A binder for this site has to cover oily aromatic surface while accommodating the charged and polar groups scattered through it. The target, a group II intron maturase-specific domain-containing protein from Pseudomonadota, presents helices and loops rich in tryptophan, tyrosine and basic residues. Burying the rings can pay, but any polar group stripped of water needs a new partner.

Target sequence: MLRRGRGRSLSHTLHTLAPILRGWAAYYQLTASKRALETVDGWLRRKLRGILWRQWKRPATRARALMRLGLSEARACHSASNGRGPWWNSGASHLKVALPNRYFARLGLVSLVDTVVRLQSRP

The starting design is a 90-residue minibinder with three helices: MSEEEKSEELLEEYIGMLREANKSLEEAAKFVKGKPFLELLLKLTKSTIEDILYDAEESKLSEELKKKVYEEAKRVWEKFKKEIEKRMKQ

Predicted starting complex, target first:
């Protein structure tokens, strides 16, 4: 489905994903361990970090974004021009520091683990 | 470092990423009891391999070295697929 002019903000993406992830949690709660769900949660965050890296496109944009997310200028500039692609960067320490788990949680990324725990704790 | 050594290093980075893409999802598969979640893991691994291949296509690797990355991607995918299919039978 193609949509021109539509915002590709992370917040919009996470709100679109929320009902899908809640459905997955309900569907998988009896067939996947907490550890398996944690792995998928981590995979989703890594995927999202890679998407952001790709959206920033140019080294100058990447450096400014990293500094806004709290990295020193030296580290941001070094990381922004490393010549590696989105998947490499999504697993690297500079993106894990800049985009920690709480960053995504604050923006509304639904956790499969937390959702399963909540479902199993409700009467 | 020579241009040939830089190219070999870059190739090994892509090969390493492909092999790493498999490991965490393979470990997750050990803690799964159901076919639907195993099917999800197959989709996630395929998506990761595709991301790595897109990055390699845009890289400075020669076409010959890109073919080596694609060959490794196929090998990693087939190995993972076989492992997951084995678990689906238990």

All structures here are models, and every effect on binding is a computed estimate that has not been tested experimentally. Each mutant is made from the baseline, the best design so far, and compared with it. All substitutions are in the binder.

## Mutant 1: position 55

For p.Asp55Glu, the predicted effect on binding is neutral. Asp55, on helix 2, rests against the target's Gly85 and Pro86 and hydrogen-bonds to the backbone of its Trp87. The longer glutamate gives up Gly85 but keeps the other contacts, so the carboxylate apparently still does its job. The baseline retains aspartate.

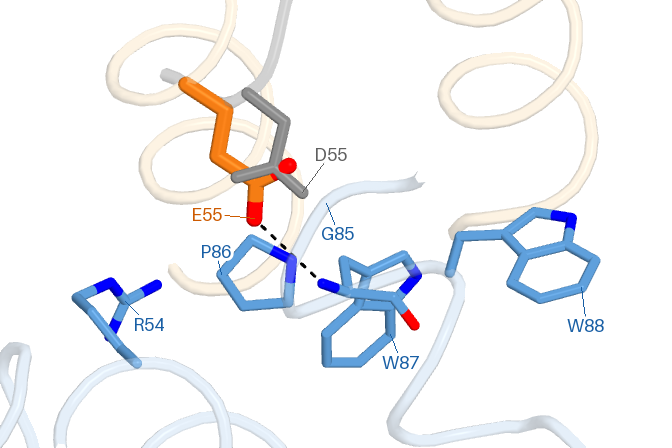
The p.Asp55Glu substitution near target Gly85, Pro86 and Trp87, with the old side chain gray, the new one orange and target residues blue. Throughout, dashed lines are the polar contacts of just the one model drawn; the discussion ignores those that don't recur across predictions.

## Mutant 2: positions 13, 20, 25 and 55

Against the baseline, p.Glu13Lys, p.Glu20Leu, p.Leu25Pro and p.Asp55Leu together lower predicted affinity sharply. No reliable docking emerges, so we can only reason from the old contacts. Lysine reverses the charge that pairs with target Arg84, proline may disrupt helix 1, and leucine at 55 cannot accept a hydrogen bond from the target backbone. None can be singled out.

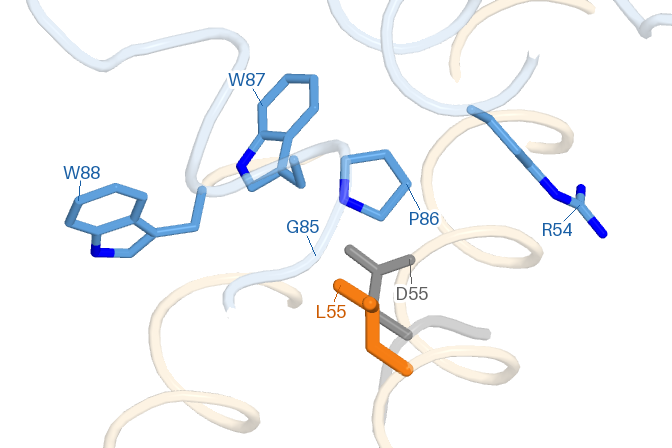
The p.Asp55Leu substitution beside target Gly85, Pro86 and Trp87.

## Mutant 3: positions 17, 36, 51 and 55

According to the structural model, combining p.Met17Val, p.Pro36Met, p.Asp51Leu and p.Asp55Phe greatly decreases binding. The binder's placement becomes uncertain. Met17 normally touches target Trp88, and Pro36 lies against target Tyr27 and Tyr28. Both aspartates become hydrophobic, which plausibly leaves target Lys47 and the Trp87 backbone without partners.

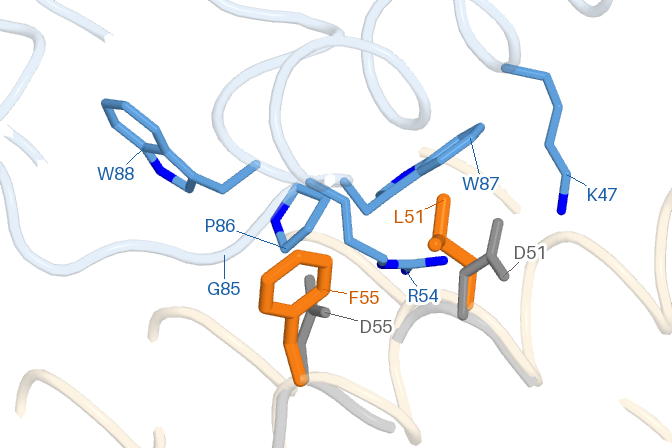
The p.Asp55Phe and p.Asp51Leu substitutions, overlaid on the earlier pose, near target Lys47, Pro86 and Trp87.

## Mutant 4: positions 14, 24, 31 and 48

For p.Tyr14Asp, p.Ser24Glu, p.Phe31Ser and p.Thr48Val together, the computed call is neutral. Position 14 stays clear of the target. Glu24 gains a hydrogen bond to target Trp43, while Val48 trades threonine's hydrogen bond to that ring for packing. Ser31 still bonds to target Ser33 but lacks phenylalanine's contact with target Arg35. Gains and losses may cancel, and the baseline stands.

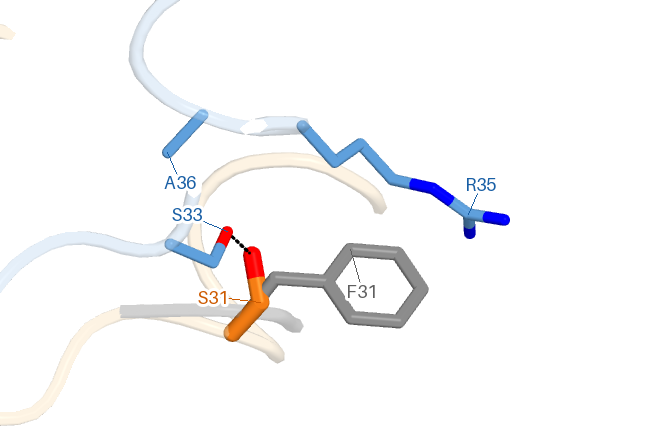
The p.Phe31Ser substitution beside target Ser33, Arg35 and Ala36.

## Mutant 5: positions 17, 31, 47 and 48

Relative to the baseline, p.Met17Phe, p.Phe31Leu, p.Ser47Tyr and p.Thr48Met lower predicted affinity. Phe17 reaches target Trp87 as well as Trp88, and Met48 contacts target Trp43 and Trp87. However, residue 31 loses its hydrogen bonds to target Ser33, and Tyr47 only grazes target Trp43, forfeiting serine's bond to target Lys47. The extra hydrophobic contact seemingly cannot repay those losses.

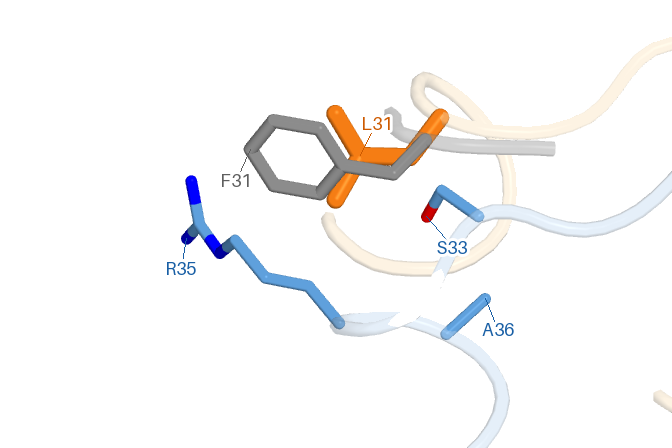
The p.Phe31Leu substitution beside target Ser33, Arg35 and Ala36.

## Mutant 6: position 48

In the structural model, p.Thr48Val alone increases binding. Threonine hydrogen-bonds to target Trp43 and touches target Trp87. Valine has nearly the same shape, with a methyl in place of the hydroxyl, and packs against both rings. Binder Ala21 and Ser24 also engage target Trp43, although Ser47 no longer packs there.

A likely lesson is that a hydrogen bond between aromatic rings may be worth less than a snug nonpolar group, which is cheaper to take out of water. This mutant becomes the baseline.

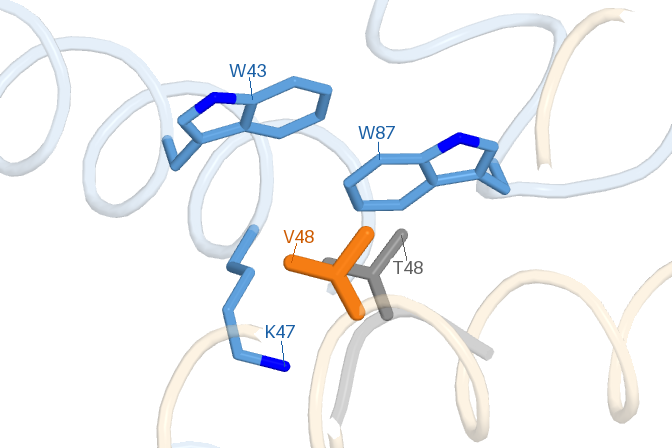
The p.Thr48Val substitution with target Trp43, Lys47 and Trp87.

## Mutant 7: positions 36, 48, 51 and 88

For p.Pro36Ala, p.Val48Asn, p.Asp51Lys and p.Met88Lys, the prediction is strongly unfavorable. No dependable pose is found. Asparagine would put a polar amide between the target's tryptophans, and Lys51 would face target Lys47 with a like charge. Alanine offers target Tyr27 less surface than proline does, while binder Met88 has no stable contact to lose.

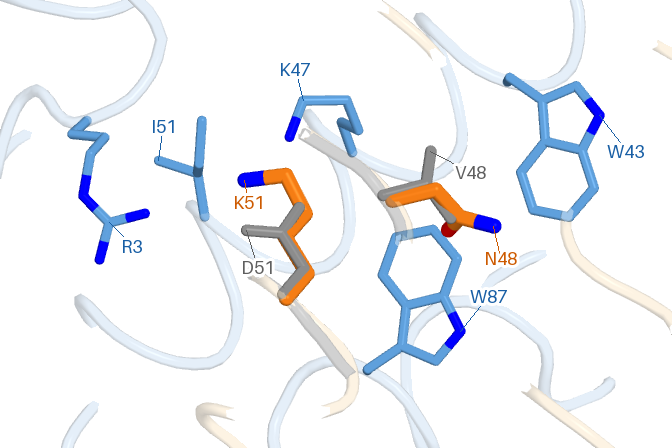
The p.Asp51Lys and p.Val48Asn substitutions, overlaid on the earlier pose, near target Trp43, Lys47 and Trp87.

## Mutant 8: position 57

The substitution p.Glu57Lys keeps predicted affinity near baseline. Neither side chain at this helix 2 position makes lasting contact with the target, which probably explains why a charge reversal matters so little. It is not adopted here.

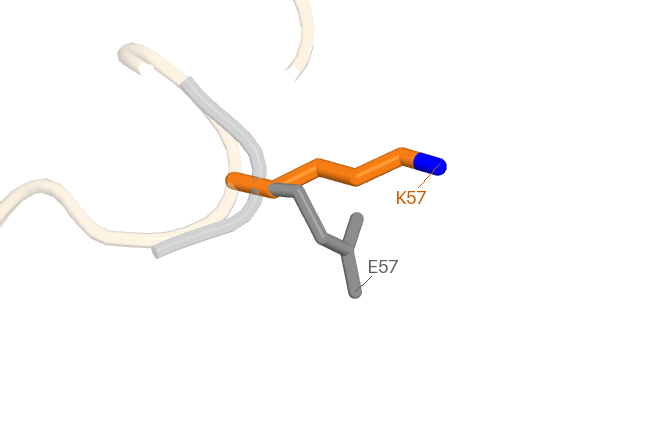
The p.Glu57Lys substitution, with no target residue near enough to draw.

## Mutant 9: positions 37, 47, 51 and 55

Modeling indicates that p.Phe37Tyr, p.Ser47Thr, p.Asp51Glu and p.Asp55Asn together decrease binding severely. Each looks conservative, yet the complex has no trustworthy pose. Phe37 fills a hydrophobic patch formed by target Tyr28, Ala32, Ala36, Leu37 and Val40. Ser47 and Asp51 hold target Lys47, and in this baseline Asp55 bonds to the backbone of both target Trp87 and Trp88. The group does not reveal which change matters.

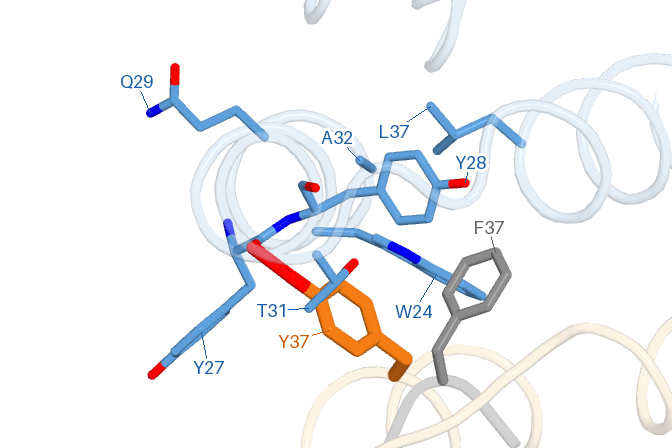
The p.Phe37Tyr substitution near target Trp24, Tyr28, Ala32 and Leu37.

## Mutant 10: positions 13, 20, 28 and 51

For p.Glu13Lys, p.Glu20Val, p.Ala28Val and p.Asp51Asn, the computed call is highly unfavorable. Two salt bridges disappear: Lys13 brings positive charge up to target Arg84, and neutral Asn51 releases target Lys47. Val20 makes no stable contact. The bulkier Val28 reaches target Val40, while binder Phe37 loses target Leu37 and Val40. Electrostatics and crowding could both contribute.

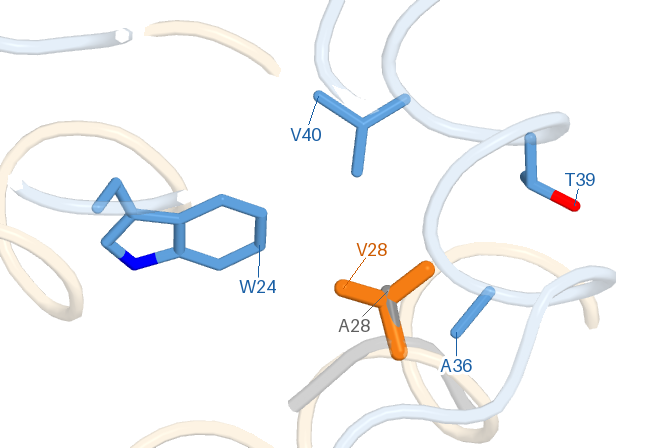
The p.Ala28Val substitution, with the old binder overlaid on the new pose, near target Ala36, Thr39 and Val40.

## Mutant 11: positions 40, 44, 48 and 54

Compared with the baseline, p.Leu40Ile, p.Leu44Val, p.Val48Leu and p.Tyr54Trp lower predicted affinity substantially. Ile40 adds target Tyr28 to its contact with target Trp24, and Leu48 still meets both tryptophans. The shorter Val44, though, loses target Val40 and scarcely reaches target Trp43, while Trp54 lacks tyrosine's hydrogen bond to target Arg54. Shape appears to matter as well as hydrophobicity.

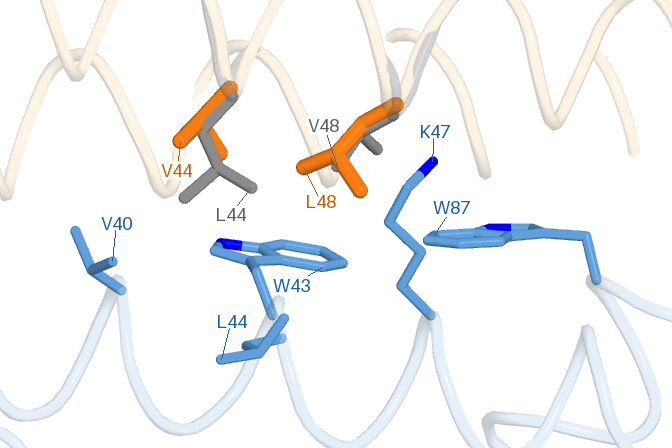
The p.Val48Leu and p.Leu44Val substitutions near target Val40, Trp43 and Trp87.

## Mutant 12: position 65

According to the model, p.Leu65Lys leaves binding essentially unaffected. This helix 3 position is away from the interface with either side chain, so the new charge has no direct partner. The baseline is unchanged.

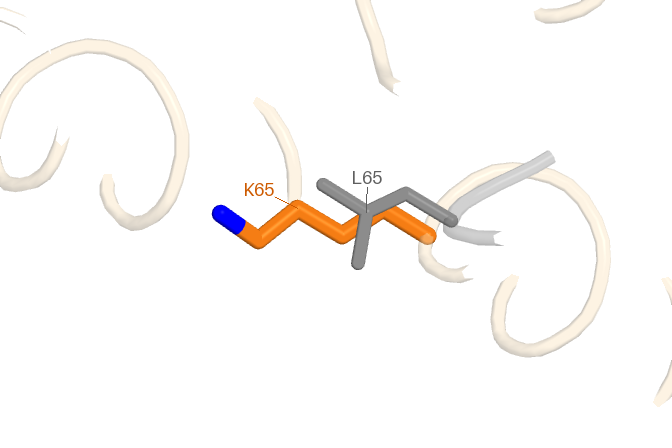
The p.Leu65Lys substitution, with no target residue in range.

## Mutant 13: position 22

For p.Asn22Arg, the predicted effect is neutral. Neither residue engages the target consistently from this spot on helix 1. Elsewhere, binder Tyr54 stops packing against target Arg54, at no evident cost. Asparagine stays.

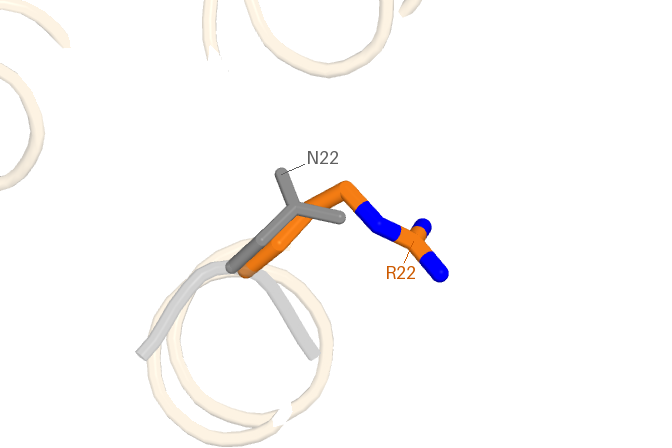
The p.Asn22Arg substitution, with no target residue close enough to show.

## Mutant 14: positions 9, 14, 57 and 65

Against the baseline, p.Glu9Lys, p.Tyr14Asn, p.Glu57Lys and p.Leu65Lys together raise predicted affinity. None of these positions holds the target, before or after. Binder Leu40 gains contact with target Val40, and binder Tyr54 with target Pro86, but the contacts do not explain how distant substitutions help.

The changes at 57 and 65 are each neutral alone, so the gain may come from the other two or from the combination. All four pass into the new baseline.

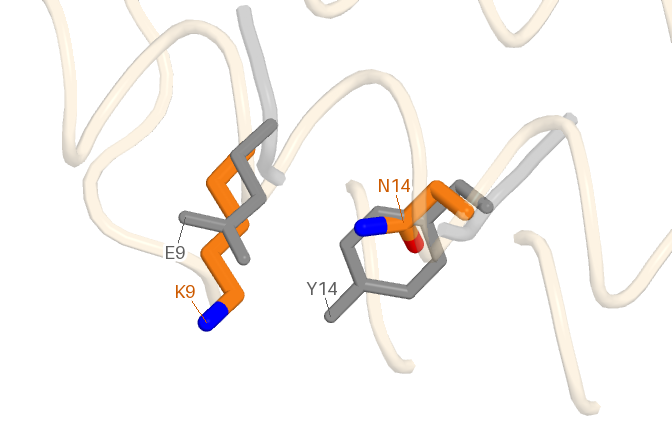
The p.Glu9Lys and p.Tyr14Asn substitutions, with no target residue nearby to draw.

## Mutant 15: position 55

In the model, p.Asp55Asn decreases binding drastically. No convincing pose remains, although asparagine is almost the size of aspartate. Backbone NH groups donate hydrogen bonds, and a charged carboxylate can accept through both oxygens at target Trp87 and Trp88, whereas an amide offers only one weaker acceptor. Together with the tolerance of glutamate, this suggests that the carboxylate is what counts. This substitution alone could account for mutant 9.

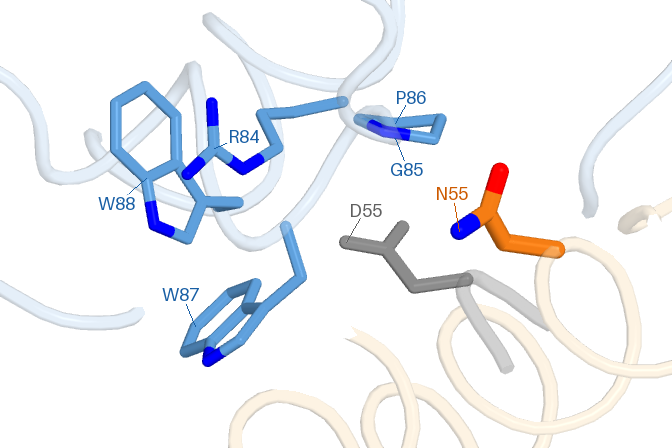
The p.Asp55Asn substitution beside target Gly85, Pro86, Trp87 and Trp88.

## Mutant 16: position 51

For p.Asp51Glu, the computed call is neutral. Glutamate preserves the salt bridge to target Lys47 and the contact with target Trp87, and its longer reach adds a bridge to target Arg54. Meanwhile, binder Met17 slips off target Trp87 and binder Pro36 off target Tyr28, perhaps offsetting the gain. Aspartate is kept.

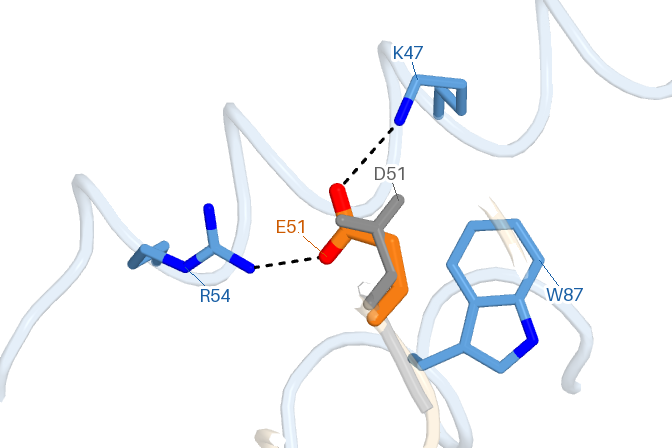
The p.Asp51Glu substitution with target Lys47, Arg54 and Trp87.

## Mutant 17: positions 28, 37, 52 and 55

Relative to the baseline, p.Ala28Gly, p.Phe37Ile, p.Ile52Tyr and p.Asp55Tyr lower predicted affinity steeply. The model cannot place this binder with confidence. Glycine removes the methyl touching target Thr39, isoleucine probably underfills the patch that Phe37 covers, and Tyr52 may crowd target Trp87. The carboxylate at 55 is also gone, so the other changes cannot be judged separately.

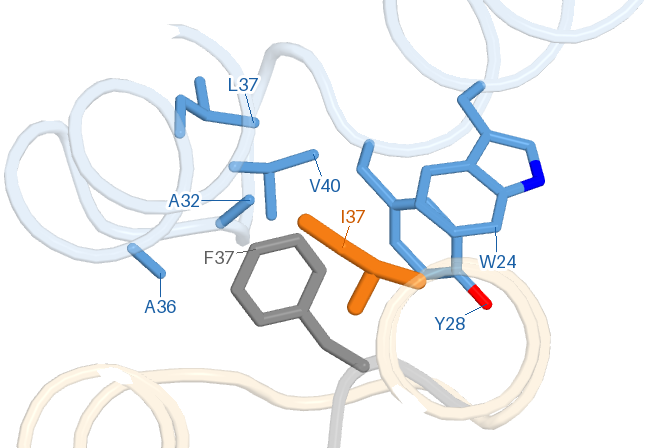
The p.Phe37Ile substitution among target Tyr28, Ala32, Ala36, Leu37 and Val40.

## Mutant 18: position 55

According to the model, p.Asp55Tyr alone greatly decreases binding. Tyrosine still touches target Gly85 and Pro86, and it both packs against and hydrogen-bonds to target Arg54. Yet the bonds to the target's Trp87 and Trp88 backbone vanish, and binder Ala21 and Ser24 lose their packing against target Trp43. The new contacts seem a poor replacement for the carboxylate.

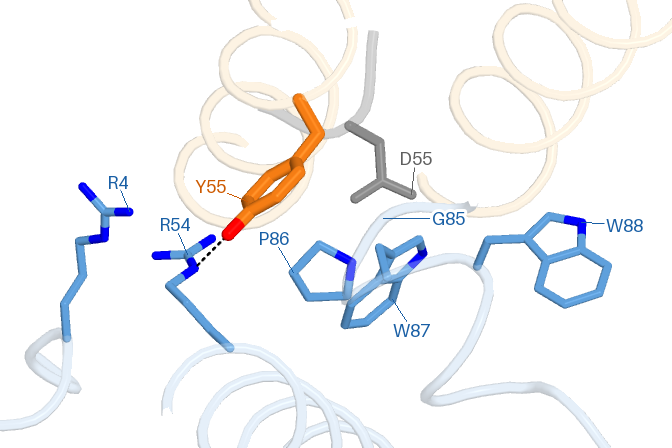
The p.Asp55Tyr substitution near target Arg54, Pro86, Trp87 and Trp88.

## Mutant 19: position 37

For p.Phe37Tyr alone, the prediction is unfavorable. The ring still contacts target Tyr28, Ala32, Leu37 and Val40, but loses target Ala36. Its added hydroxyl finds no hydrogen-bond partner on the target, so it probably costs desolvation or shifts the ring. Phenylalanine remains.

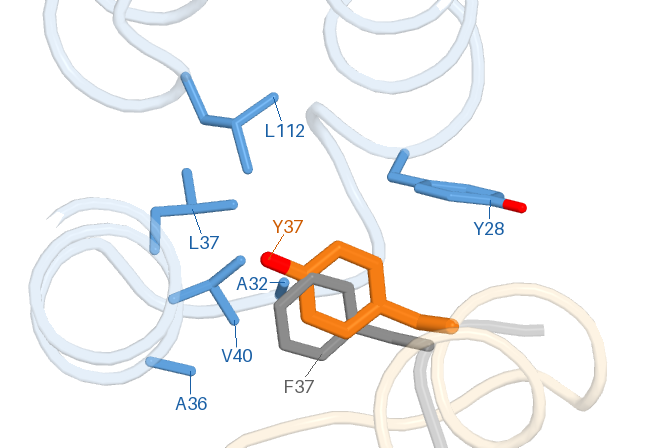
The p.Phe37Tyr substitution among target Tyr28, Ala32, Ala36, Leu37 and Val40.

## What the predictions favor

The best design is mutant 14, which carries p.Thr48Val along with p.Glu9Lys, p.Tyr14Asn, p.Glu57Lys and p.Leu65Lys. Its interface is modeled with confidence, and it is predicted to bind far better than the start.

Final sequence: MSEEEKSEKLLEENIGMLREANKSLEEAAKFVKGKPFLELLLKLTKSVIEDILYDAKESKLSEEKKKKVYEEAKRVWEKFKKEIEKRMKQ

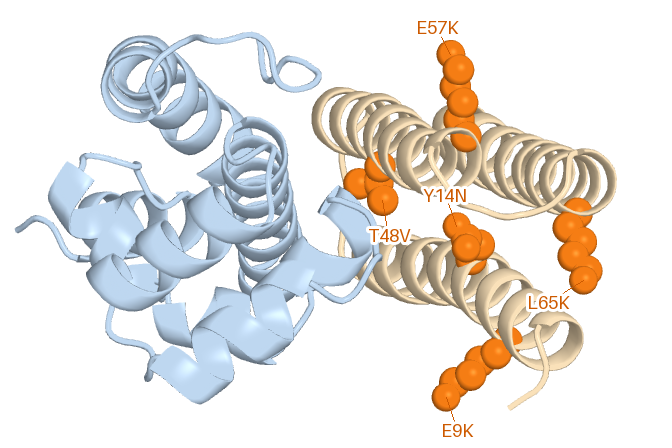
The whole final complex, with the target pale blue, the binder pale orange and side chains that differ from the start as orange spheres.

The predictions favor a closely fitted hydrophobic face, mostly on helix 2. Phe37 covers the target's patch from Tyr28 to Val40, and compact, nonpolar Val48 sits between target Trp43 and Trp87. Binder Met17, Ala28, Pro36, Leu40, Leu44 and Ile52 extend the packing, and Phe31 adds backbone bonds to target Ser33, though none of these is tested singly.

The polar groups call for matched partners. The clearest need is a carboxylate at binder position 55, facing the target's Trp87 and Trp88 backbone. Either acid serves at 51 against target Lys47, and Glu13 pairs with target Arg84. Lysine is tolerated at 9, 57 and 65, away from the interface.

The models argue most directly against an amide or aromatic ring at 55 and a hydroxyl at 37 or 48. With less certainty, because the evidence comes from combined substitutions, they also advise against removing or reversing the charges at 13 and 51, or shortening Leu44.